User: The target is small ribosomal subunit protein bS20c from Trieres chinensis.

Target sequence: MANNASAEKRILINERNRLQNRFYKSSVRTLTKLYLKDLEVYKISRNPSDKEKAKNRLSLVYSLIDKGSKRNVFHKNTAARKKSKLASQLKIA

Starting nanobody: QLQLVESGGGLVQAGGSMRLSCAASRNIMLFDVGWHRQAPGKQRELVAKISIKGTNYADSVKGRFTISRDNTKNTVYLQMNSLKVEDTAVYYCAAYDYTTDRNYWGQGTQVTVSS

Computed backbone of the complex, before any changes:
Amino acid sequence: MANNASAEKRILINERNRLQNRFYKSSVRTLTKLYLKDLEVYKISRNPSDKEKAKNRLSLVYSLIDKGSKRNVFHKNTAARKKSKLASQLKIA
Amino acid sequence: QLQLVESGGGLVQAGGSMRLSCAASRNIMLFDVGWHRQAPGKQRELVAKISIKGTNYADSVKGRFTISRDNTKNTVYLQMNSLKVEDTAVYYCAAYDYTTDRNYWGQGTQVTVSS
């Protein structure tokens, strides 16, 4: 019953979904790097405002990891470990 | 660079509804995107904001306005219901890029609510 147009549409939708999922992986990587840079700035300055910037960045990384986990881009255990590691880095900074 | 183009403004009667659109020139998932408004003689104020963390609304529009996003079209919408004369303003789309800390603004669209 399906024609070539229907099959081609499904292929395009699947490719879009794959690209969006890869976007979550890349975005988590990028924001994690920026978070770690924010922490290095705070370690040198010890300004509370620099710590707050790092906390805000961490919150964004958390949101991306959680959304990625809901989309099955990340396994639950991997997501939990990554969040725990990122949080501990702020705690010991 | 990011370009933002607003559309959907115009004249509407009080109690009516209107939908604004903000079309972005590229993917906006890593942006805070919001609507601000400026009425004559008043300061620009945040109306609604959408981000990966969720949505936020000014108290004056809660329950009447809804912000939403269509990532496949790189577009953010503001659905405005139960419009009041006080909602008359130029509405601006604004985006903040988390990765560069840069802000981007559209040119604005006029919304006029008549009694």
């Amino acid at each position: 019953m399906a024609n070539n147009a229907s099959a081609e549409k499904r292929i395009l939708i699947n490719e879009r979904n794959r690209l969006q999922n890869r976007f979550y992986k890349s975005s988590v990587r990028t924001l994690t790097k920026l978070y770690l840079k924010d922490l290095e700035v705070y370690k040198i300055s010890r300004n509370p405002s620099d710590k707050e910037k790092a906390k805000n960045r961490l919150s964004l990384v958390y949101s991306l990891i959680d959304k990625g986990s809901k989309r099955n881009v990340f396994h639950k255990n991997t997501a939990a470990r990554k969040k725990s590691k990122l949080a501990s880095q702020l705690k010991i900074a | 660079q990011l370009q933002l183009v607003e559309s959907g403004g115009g004249l509407v009667q009080a109690g009516g509804s209107m939908r604004l659109s903000c079309a972005a020139s590229r993917n906006i998932m890593l942006f805070d995107v919001g609507w601000h408004r400026q009425a004559p003689g008043k300061q620009r104020e945040l109306v609604a904001k959408i981000s990966i963390k969720g949505t936020n609304y000014a108290d004056s529009v809660k329950g009447r306005f809804t912000i939403s996003r269509d990532n496949t079209k790189n577009t953010v919408y503001l659905q405005m219901n139960s419009l009041k004369v006080e909602d008359t303003a130029v509405y601006y789309c604004a985006a903040y890029d988390y990765t560069t800390d840069r802000n981007y603004w559209g040119q604005g669209t006029q919304v006029t609510v008549s009694s």

Reply: Every structure and binding outcome here is predicted by computation, and none is measured.

User: Numbering each chain sequentially, what does changing the binder's methionine 29 to isoleucine do?

Reply: Predicted binding is weaker. Met29, in the CDR1 loop, lies against the target's Phe23 and Tyr24, whereas the mutant has no reliable placement. Isoleucine is also hydrophobic, but it branches near the backbone and may fit those rings less easily than flexible methionine.

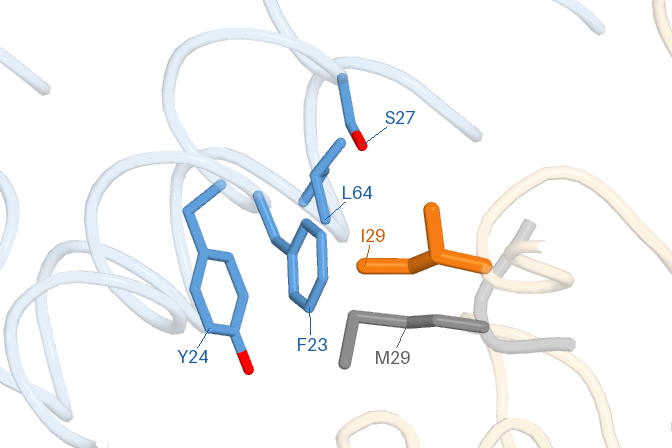
Methionine 29 to isoleucine, with the old side chain gray, the new one orange, and target Phe23, Tyr24, Ser27 and Leu64 blue. The close-ups each come from a single predicted structure, whose polar contacts are dashed; a bond that most other predictions lack is treated as absent in the text.

User: What about methionine 29 to valine?

Reply: Predicted affinity falls, so the starting design remains the running best. No convincing complex emerges. Valine is branched like isoleucine and shorter still, which suggests that hydrophobicity alone cannot replace methionine's reach.

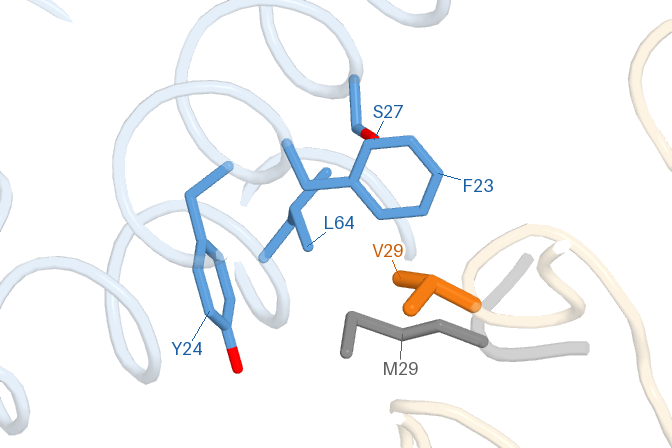
Methionine 29 to valine, with target Phe23 and Tyr24.

User: And asparagine 27 to phenylalanine with tyrosine 98 to tryptophan?

Reply: The pair brings a large predicted gain and becomes the running best. In CDR1, Phe27 rests on target Phe23, which Asn27 only grazes. In CDR3, Trp98 keeps tyrosine's backbone hydrogen bond to target Arg57 and its contact with Leu60, while the larger ring also packs against target Lys53, Asn56 and Arg57.

Elsewhere, binder Ile52 reaches target Leu60 and binder Tyr96 hydrogen-bonds to target Lys53, though binder Thr99 loses its packing on target Leu34. This mutant alone cannot divide the credit between the substitutions.

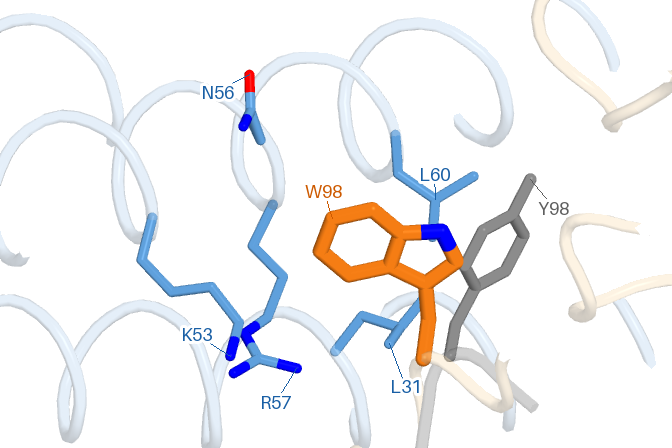
Tyrosine 98 to tryptophan, with target Lys53, Asn56, Arg57 and Leu60.

User: How does methionine 29 to arginine fare?

Reply: Predicted binding is probably weaker, and the substitution is dropped. Arg29 finds no lasting partner in place of target Phe23. The binder shifts, and its Tyr96 and Trp98 both lose target Lys53. A charged tip may suit the aromatic patch poorly.

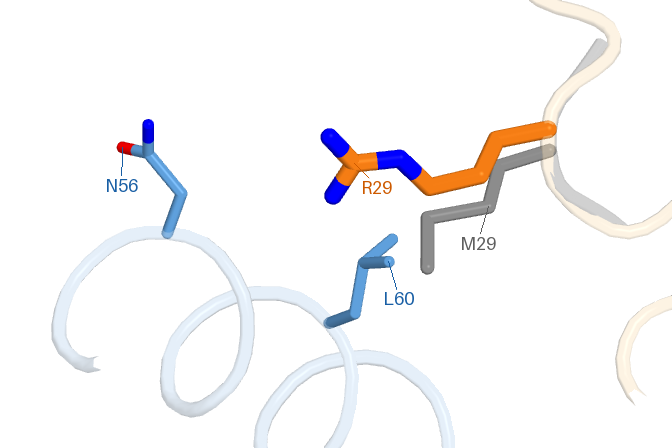
Methionine 29 to arginine, binders superimposed, with target Asn56 and Leu60.

User: What if methionine 29 to arginine comes with tryptophan 98 to tyrosine?

Reply: Predicted affinity decreases. Arg29 does lie against target Phe23 here, but Tyr98 holds only target Leu60 and the backbone bond to Arg57. Binder Leu30 and Tyr96 lose contacts, while binder Lys53 and Thr99 gain them with target Ser59 and Leu34. The smaller ring plausibly contributes, though its effect is not isolated.

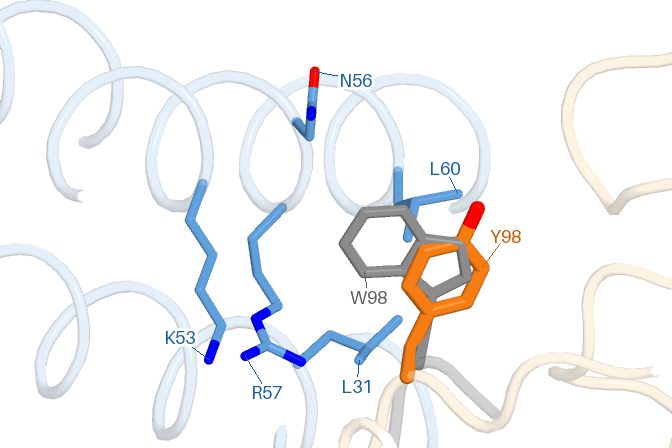
Tryptophan 98 to tyrosine, with target Lys53, Asn56, Arg57 and Leu60.

User: What does tryptophan 98 to aspartate do?

Reply: It is predicted to weaken binding greatly, leaving no dependable pose. An acid might seem a match for target Lys53 and Arg57, but their long side chains also offer a packing surface, which little aspartate presumably cannot cover.

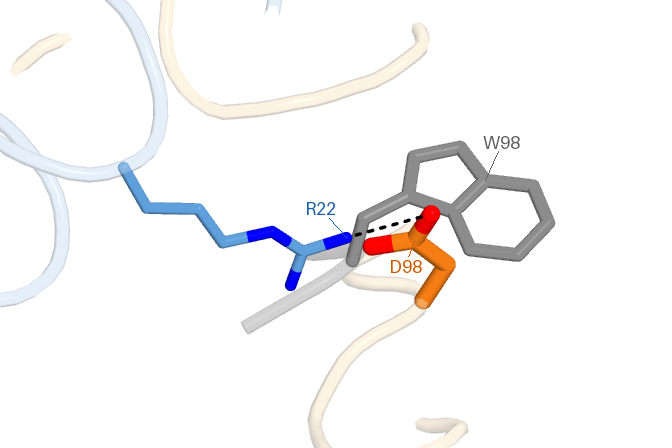
Tryptophan 98 to aspartate, binders superimposed, with target Arg22.

User: How about tryptophan 98 to leucine plus threonine 99 to leucine?

Reply: The predicted loss is large. In the running best, Trp98 packs broadly and Thr99 just brushes target Thr30, Leu31 and Leu34. With both leucines, the binder's position is uncertain. Leucine may be a poor substitute for a wide, flat ring, but either substitution could be responsible.

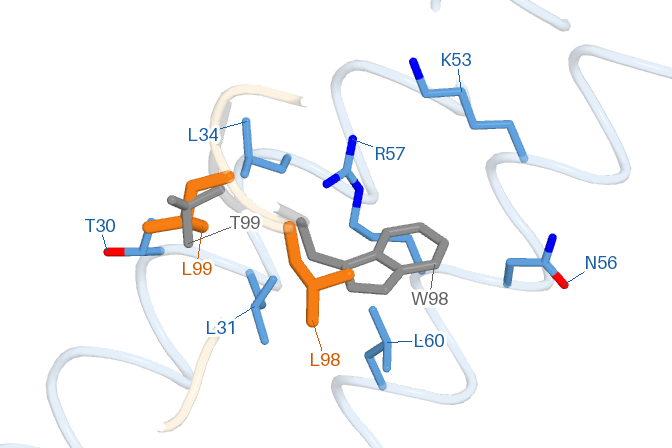
Tryptophan 98 and threonine 99 to leucine, with target Thr30, Leu31, Leu34, Arg57 and Leu60.

User: And phenylalanine 27 to asparagine with methionine 29 to arginine?

Reply: Predicted affinity falls sharply, and no clear binding mode remains. Both outgoing side chains sit against target Phe23, so making them polar together may leave that ring with too little hydrophobic cover.

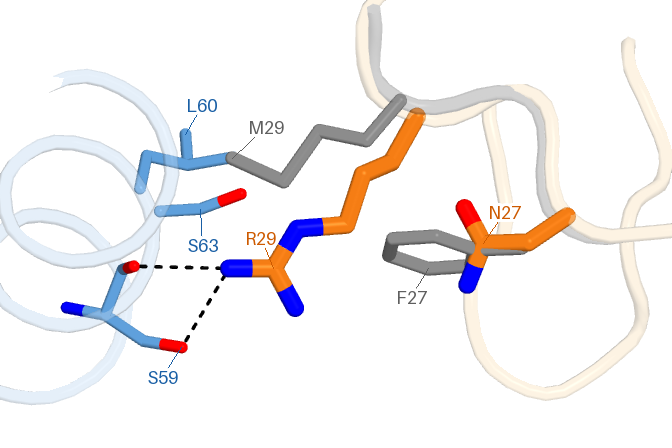
Phenylalanine 27 to asparagine and methionine 29 to arginine, binders superimposed, with target Ser59, Leu60 and Ser63.

User: What comes of changing the binder's lysine 53 to serine?

Reply: Predicted binding is about the same, so lysine stays. This CDR2 residue leans on target Ser59, while the shorter serine only skims Ser59 and Ser63. Binder Trp98 also loses its contact with the target's own Lys53. Neither lost contact seems essential in this design.

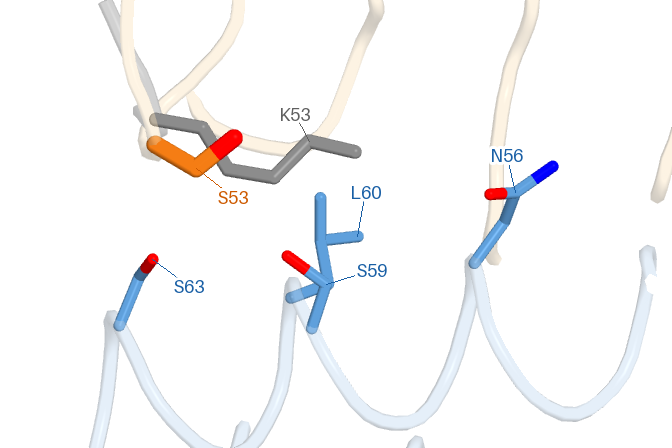
Lysine 53 to serine, with target Asn56, Ser59, Leu60 and Ser63.

User: What about leucine 30 to threonine with aspartate 101 to tryptophan?

Reply: Predicted binding is far weaker, with no trustworthy pose. In the running best, Leu30 of CDR1 nestles against target Phe23, Ser27 and Leu64, and Asp101 of CDR3 forms salt bridges with target Lys53 and Arg57. The mutant gives up a hydrophobic side chain and a charge at once, so the cause is ambiguous.

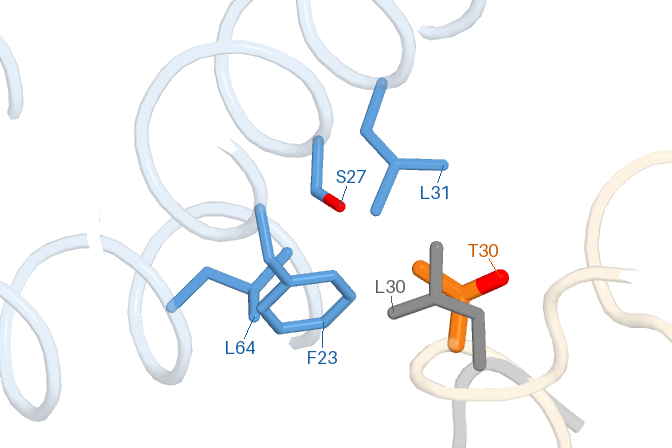
Leucine 30 to threonine, with target Phe23, Ser27, Leu31 and Leu64.

User: And aspartate 101 to tryptophan alone?

Reply: This too is a large predicted loss, with the complex unresolved even though Leu30 is intact. Tryptophan cannot form the salt bridges to target Lys53 and Arg57, although its bulk could also be the problem.

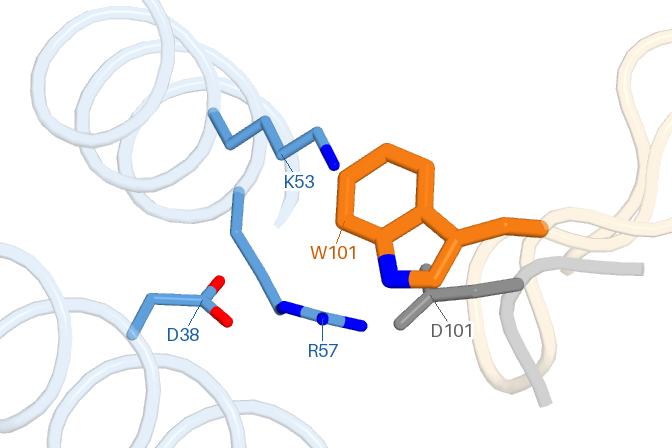
Aspartate 101 to tryptophan, with target Asp38, Lys53 and Arg57.

User: How does lysine 53 to tyrosine fare with tryptophan 98 to tyrosine?

Reply: Predicted affinity decreases steeply. The mutant replaces both the lysine on target Ser59 and the broad tryptophan ring, and it cannot be placed reliably. Earlier designs dock with Tyr98, so Tyr53 or the combination may be the added burden.

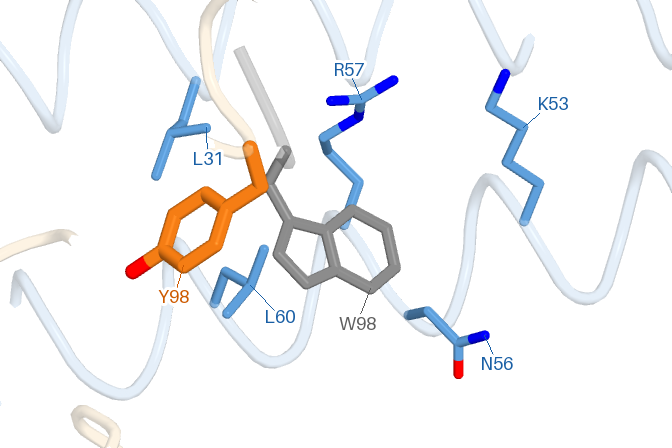
Tryptophan 98 to tyrosine, with target Lys53, Asn56, Arg57 and Leu60.

User: What does aspartate 101 to glycine do?

Reply: It is predicted to weaken binding severely, again without a settled pose. Glycine adds no bulk, though it can loosen a loop. Since tiny and large replacements both fare badly, the likeliest shared cause is losing the charge that pairs with target Lys53 and Arg57.

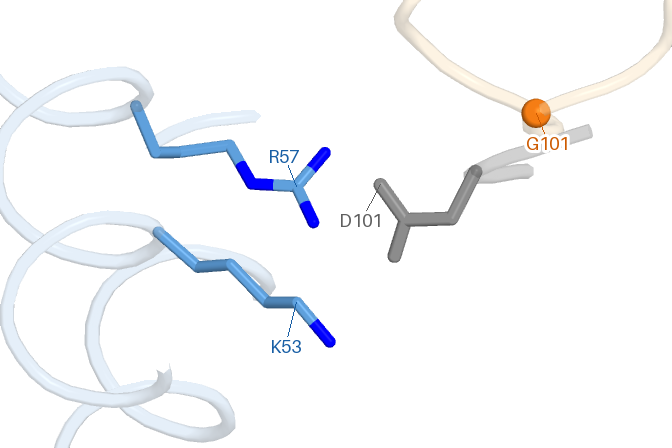
Aspartate 101 to glycine, with target Lys53 and Arg57.

User: And threonine 99 to leucine by itself?

Reply: Predicted affinity is essentially unchanged, and threonine is kept. Leu99 turns glancing contacts with target Thr30 and Leu31 into packing, and binder Lys53 gains a hydrogen bond to target Ser59. However, binder Tyr96 and Trp98 lose target Lys53, perhaps cancelling the benefit. This tolerance points to position 98 as the main problem in the double leucine mutant.

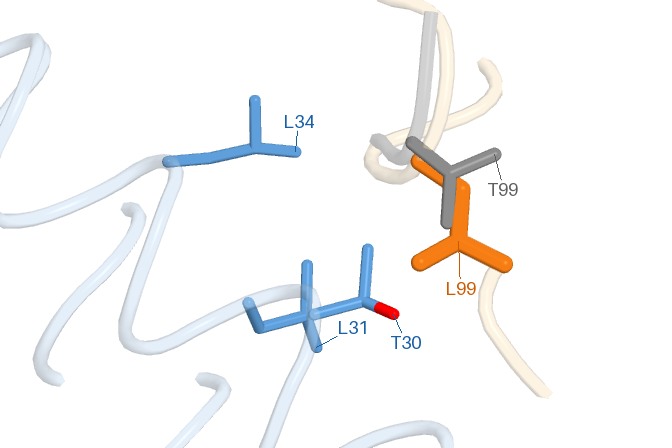
Threonine 99 to leucine, with target Thr30, Leu31 and Leu34.

User: What about phenylalanine 27 to asparagine by itself?

Reply: Predicted binding is stronger, making this the running best. Phe27 packs against target Phe23 and Asn27 has no consistent partner, so the contacts do not explain the gain. The design now differs from the start only by Trp98, which earns tryptophan the credit for the earlier improvement. The loss with Asn27 and Arg29 together likewise seems to depend on the arginine.

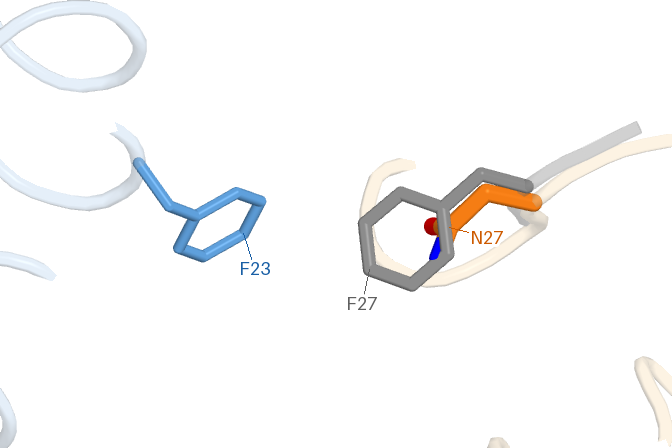
Phenylalanine 27 to asparagine, with target Phe23.

User: How does isoleucine 52 to glutamate fare?

Reply: Predicted affinity rises, and the substitution joins the running best. Ile52, in CDR2, touches target Leu60, Ser63, Leu64 and Lys67. Glutamate keeps the packing on Leu60 and Ser63 and adds a hydrogen bond to Ser63.

Next door, binder Lys53 gains a salt bridge with the target's Glu52 and a hydrogen bond to target Asn56, while binder Leu30 trades target Ser27 for Leu60. These polar pairings may suit this partly polar helix face better than isoleucine's wider packing.

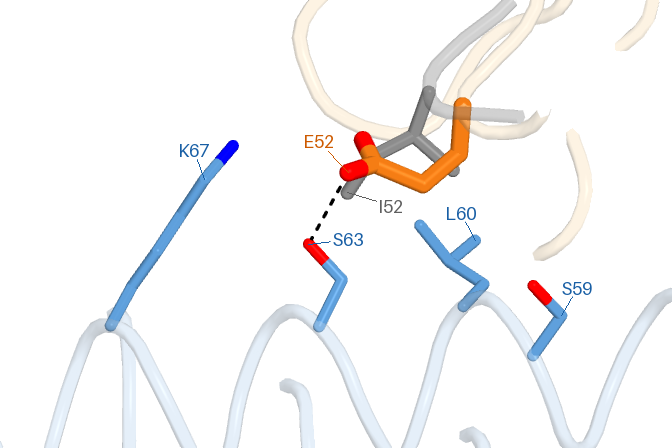
Isoleucine 52 to glutamate, binders superimposed, with target Ser59, Leu60, Ser63 and Lys67.

User: What about the binder's glutamate 52 to serine with lysine 53 to methionine?

Reply: Predicted binding is much weaker, with no well-defined complex. Serine may be too short to reach target Leu60 and Ser63, and methionine cannot reproduce lysine's polar bonds to target Glu52 and Asn56. Their separate effects are unknown.

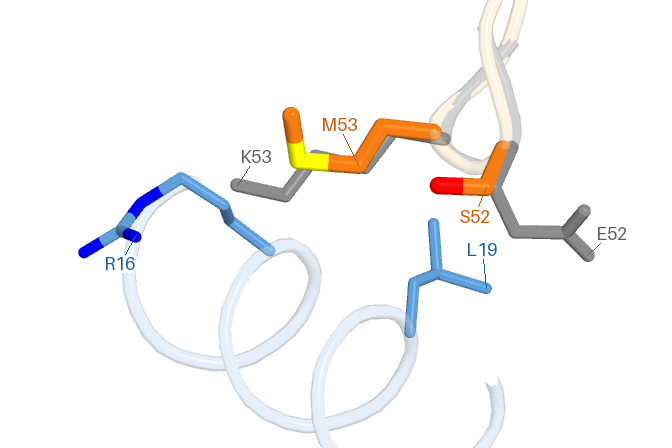
Glutamate 52 to serine and lysine 53 to methionine, binders superimposed, with target Arg16 and Leu19.

User: What does methionine 29 to threonine do?

Reply: Predicted affinity falls a long way. Met29 rests on target Phe23 in the running best, whereas the mutant has no credible placement. Threonine branches like valine and isoleucine and adds polarity, reinforcing the inference that this site prefers a long, flexible, nonpolar chain.

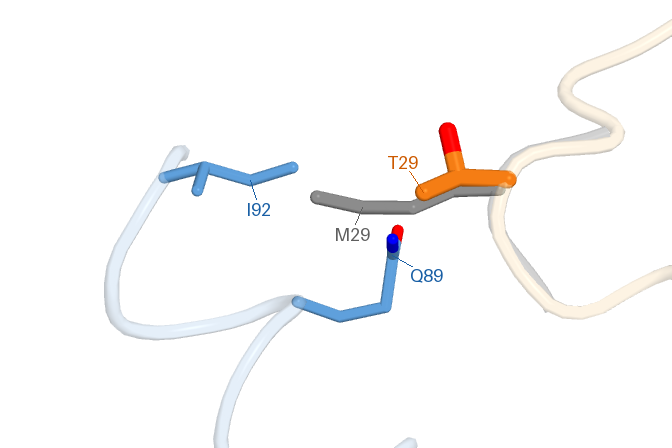
Methionine 29 to threonine, binders superimposed, with target Gln89 and Ile92.

User: And methionine 29 to arginine with tryptophan 98 to aspartate?

Reply: The result is a large predicted loss and an uncertain pose. Charges replace the side chains that pack against target Phe23 and the stretch from Lys53 to Leu60. This fits the earlier single substitutions, where Asp98 is strongly disfavored and Arg29 is probably disfavored.

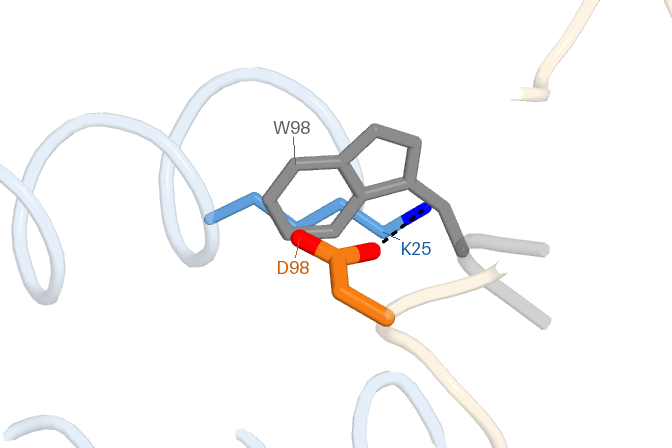
Tryptophan 98 to aspartate, binders superimposed, with target Lys25.

User: Which design is best overall?

Reply: It is the one carrying isoleucine 52 to glutamate and tyrosine 98 to tryptophan. Its predicted binding is far stronger than the starting nanobody's, and its interface is modelled with confidence.

Final sequence: QLQLVESGGGLVQAGGSMRLSCAASRNIMLFDVGWHRQAPGKQRELVAKISEKGTNYADSVKGRFTISRDNTKNTVYLQMNSLKVEDTAVYYCAAYDWTTDRNYWGQGTQVTVSS

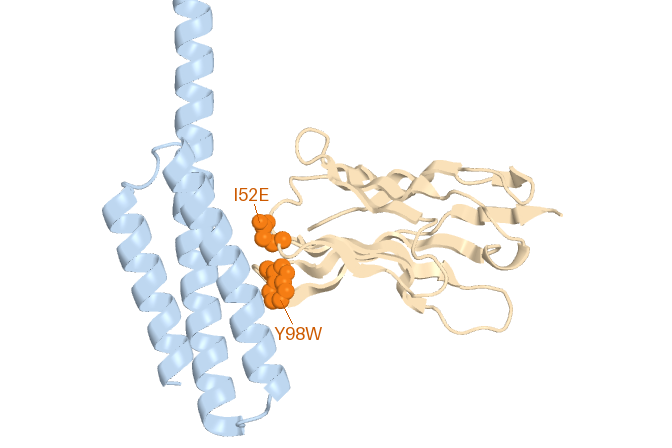
The final complex, with the target pale blue, the binder pale orange, and the substituted Glu52 and Trp98 as orange spheres.

User: What does this target want from a binder?

Reply: The predictions favor hydrophobic packing on its helices, supported by matched charges. In CDR3, they favor tryptophan at 98, spread over target Lys53, Asn56, Arg57 and Leu60, and aspartate at 101, paired with target Lys53 and Arg57. Binder Tyr96 adds a hydrogen bond to that lysine.

In CDR1, they favor flexible methionine at 29 against target Phe23. Binder Leu30 covers target Phe23, Leu60 and Leu64, though it is never varied alone. In CDR2, they favor glutamate at 52, bonding to target Ser63, with lysine at 53 reaching target Glu52 and Asn56.

The predictions argue against smaller side chains at 98, removing the acid at 101, and replacing the charged pair at 52 and 53 together. At 29 they disfavor branching near the backbone, and probably arginine. Extra hydrophobic contact is not automatically useful: leucine at 99 leaves predicted affinity level, and phenylalanine at 27 lowers it relative to asparagine.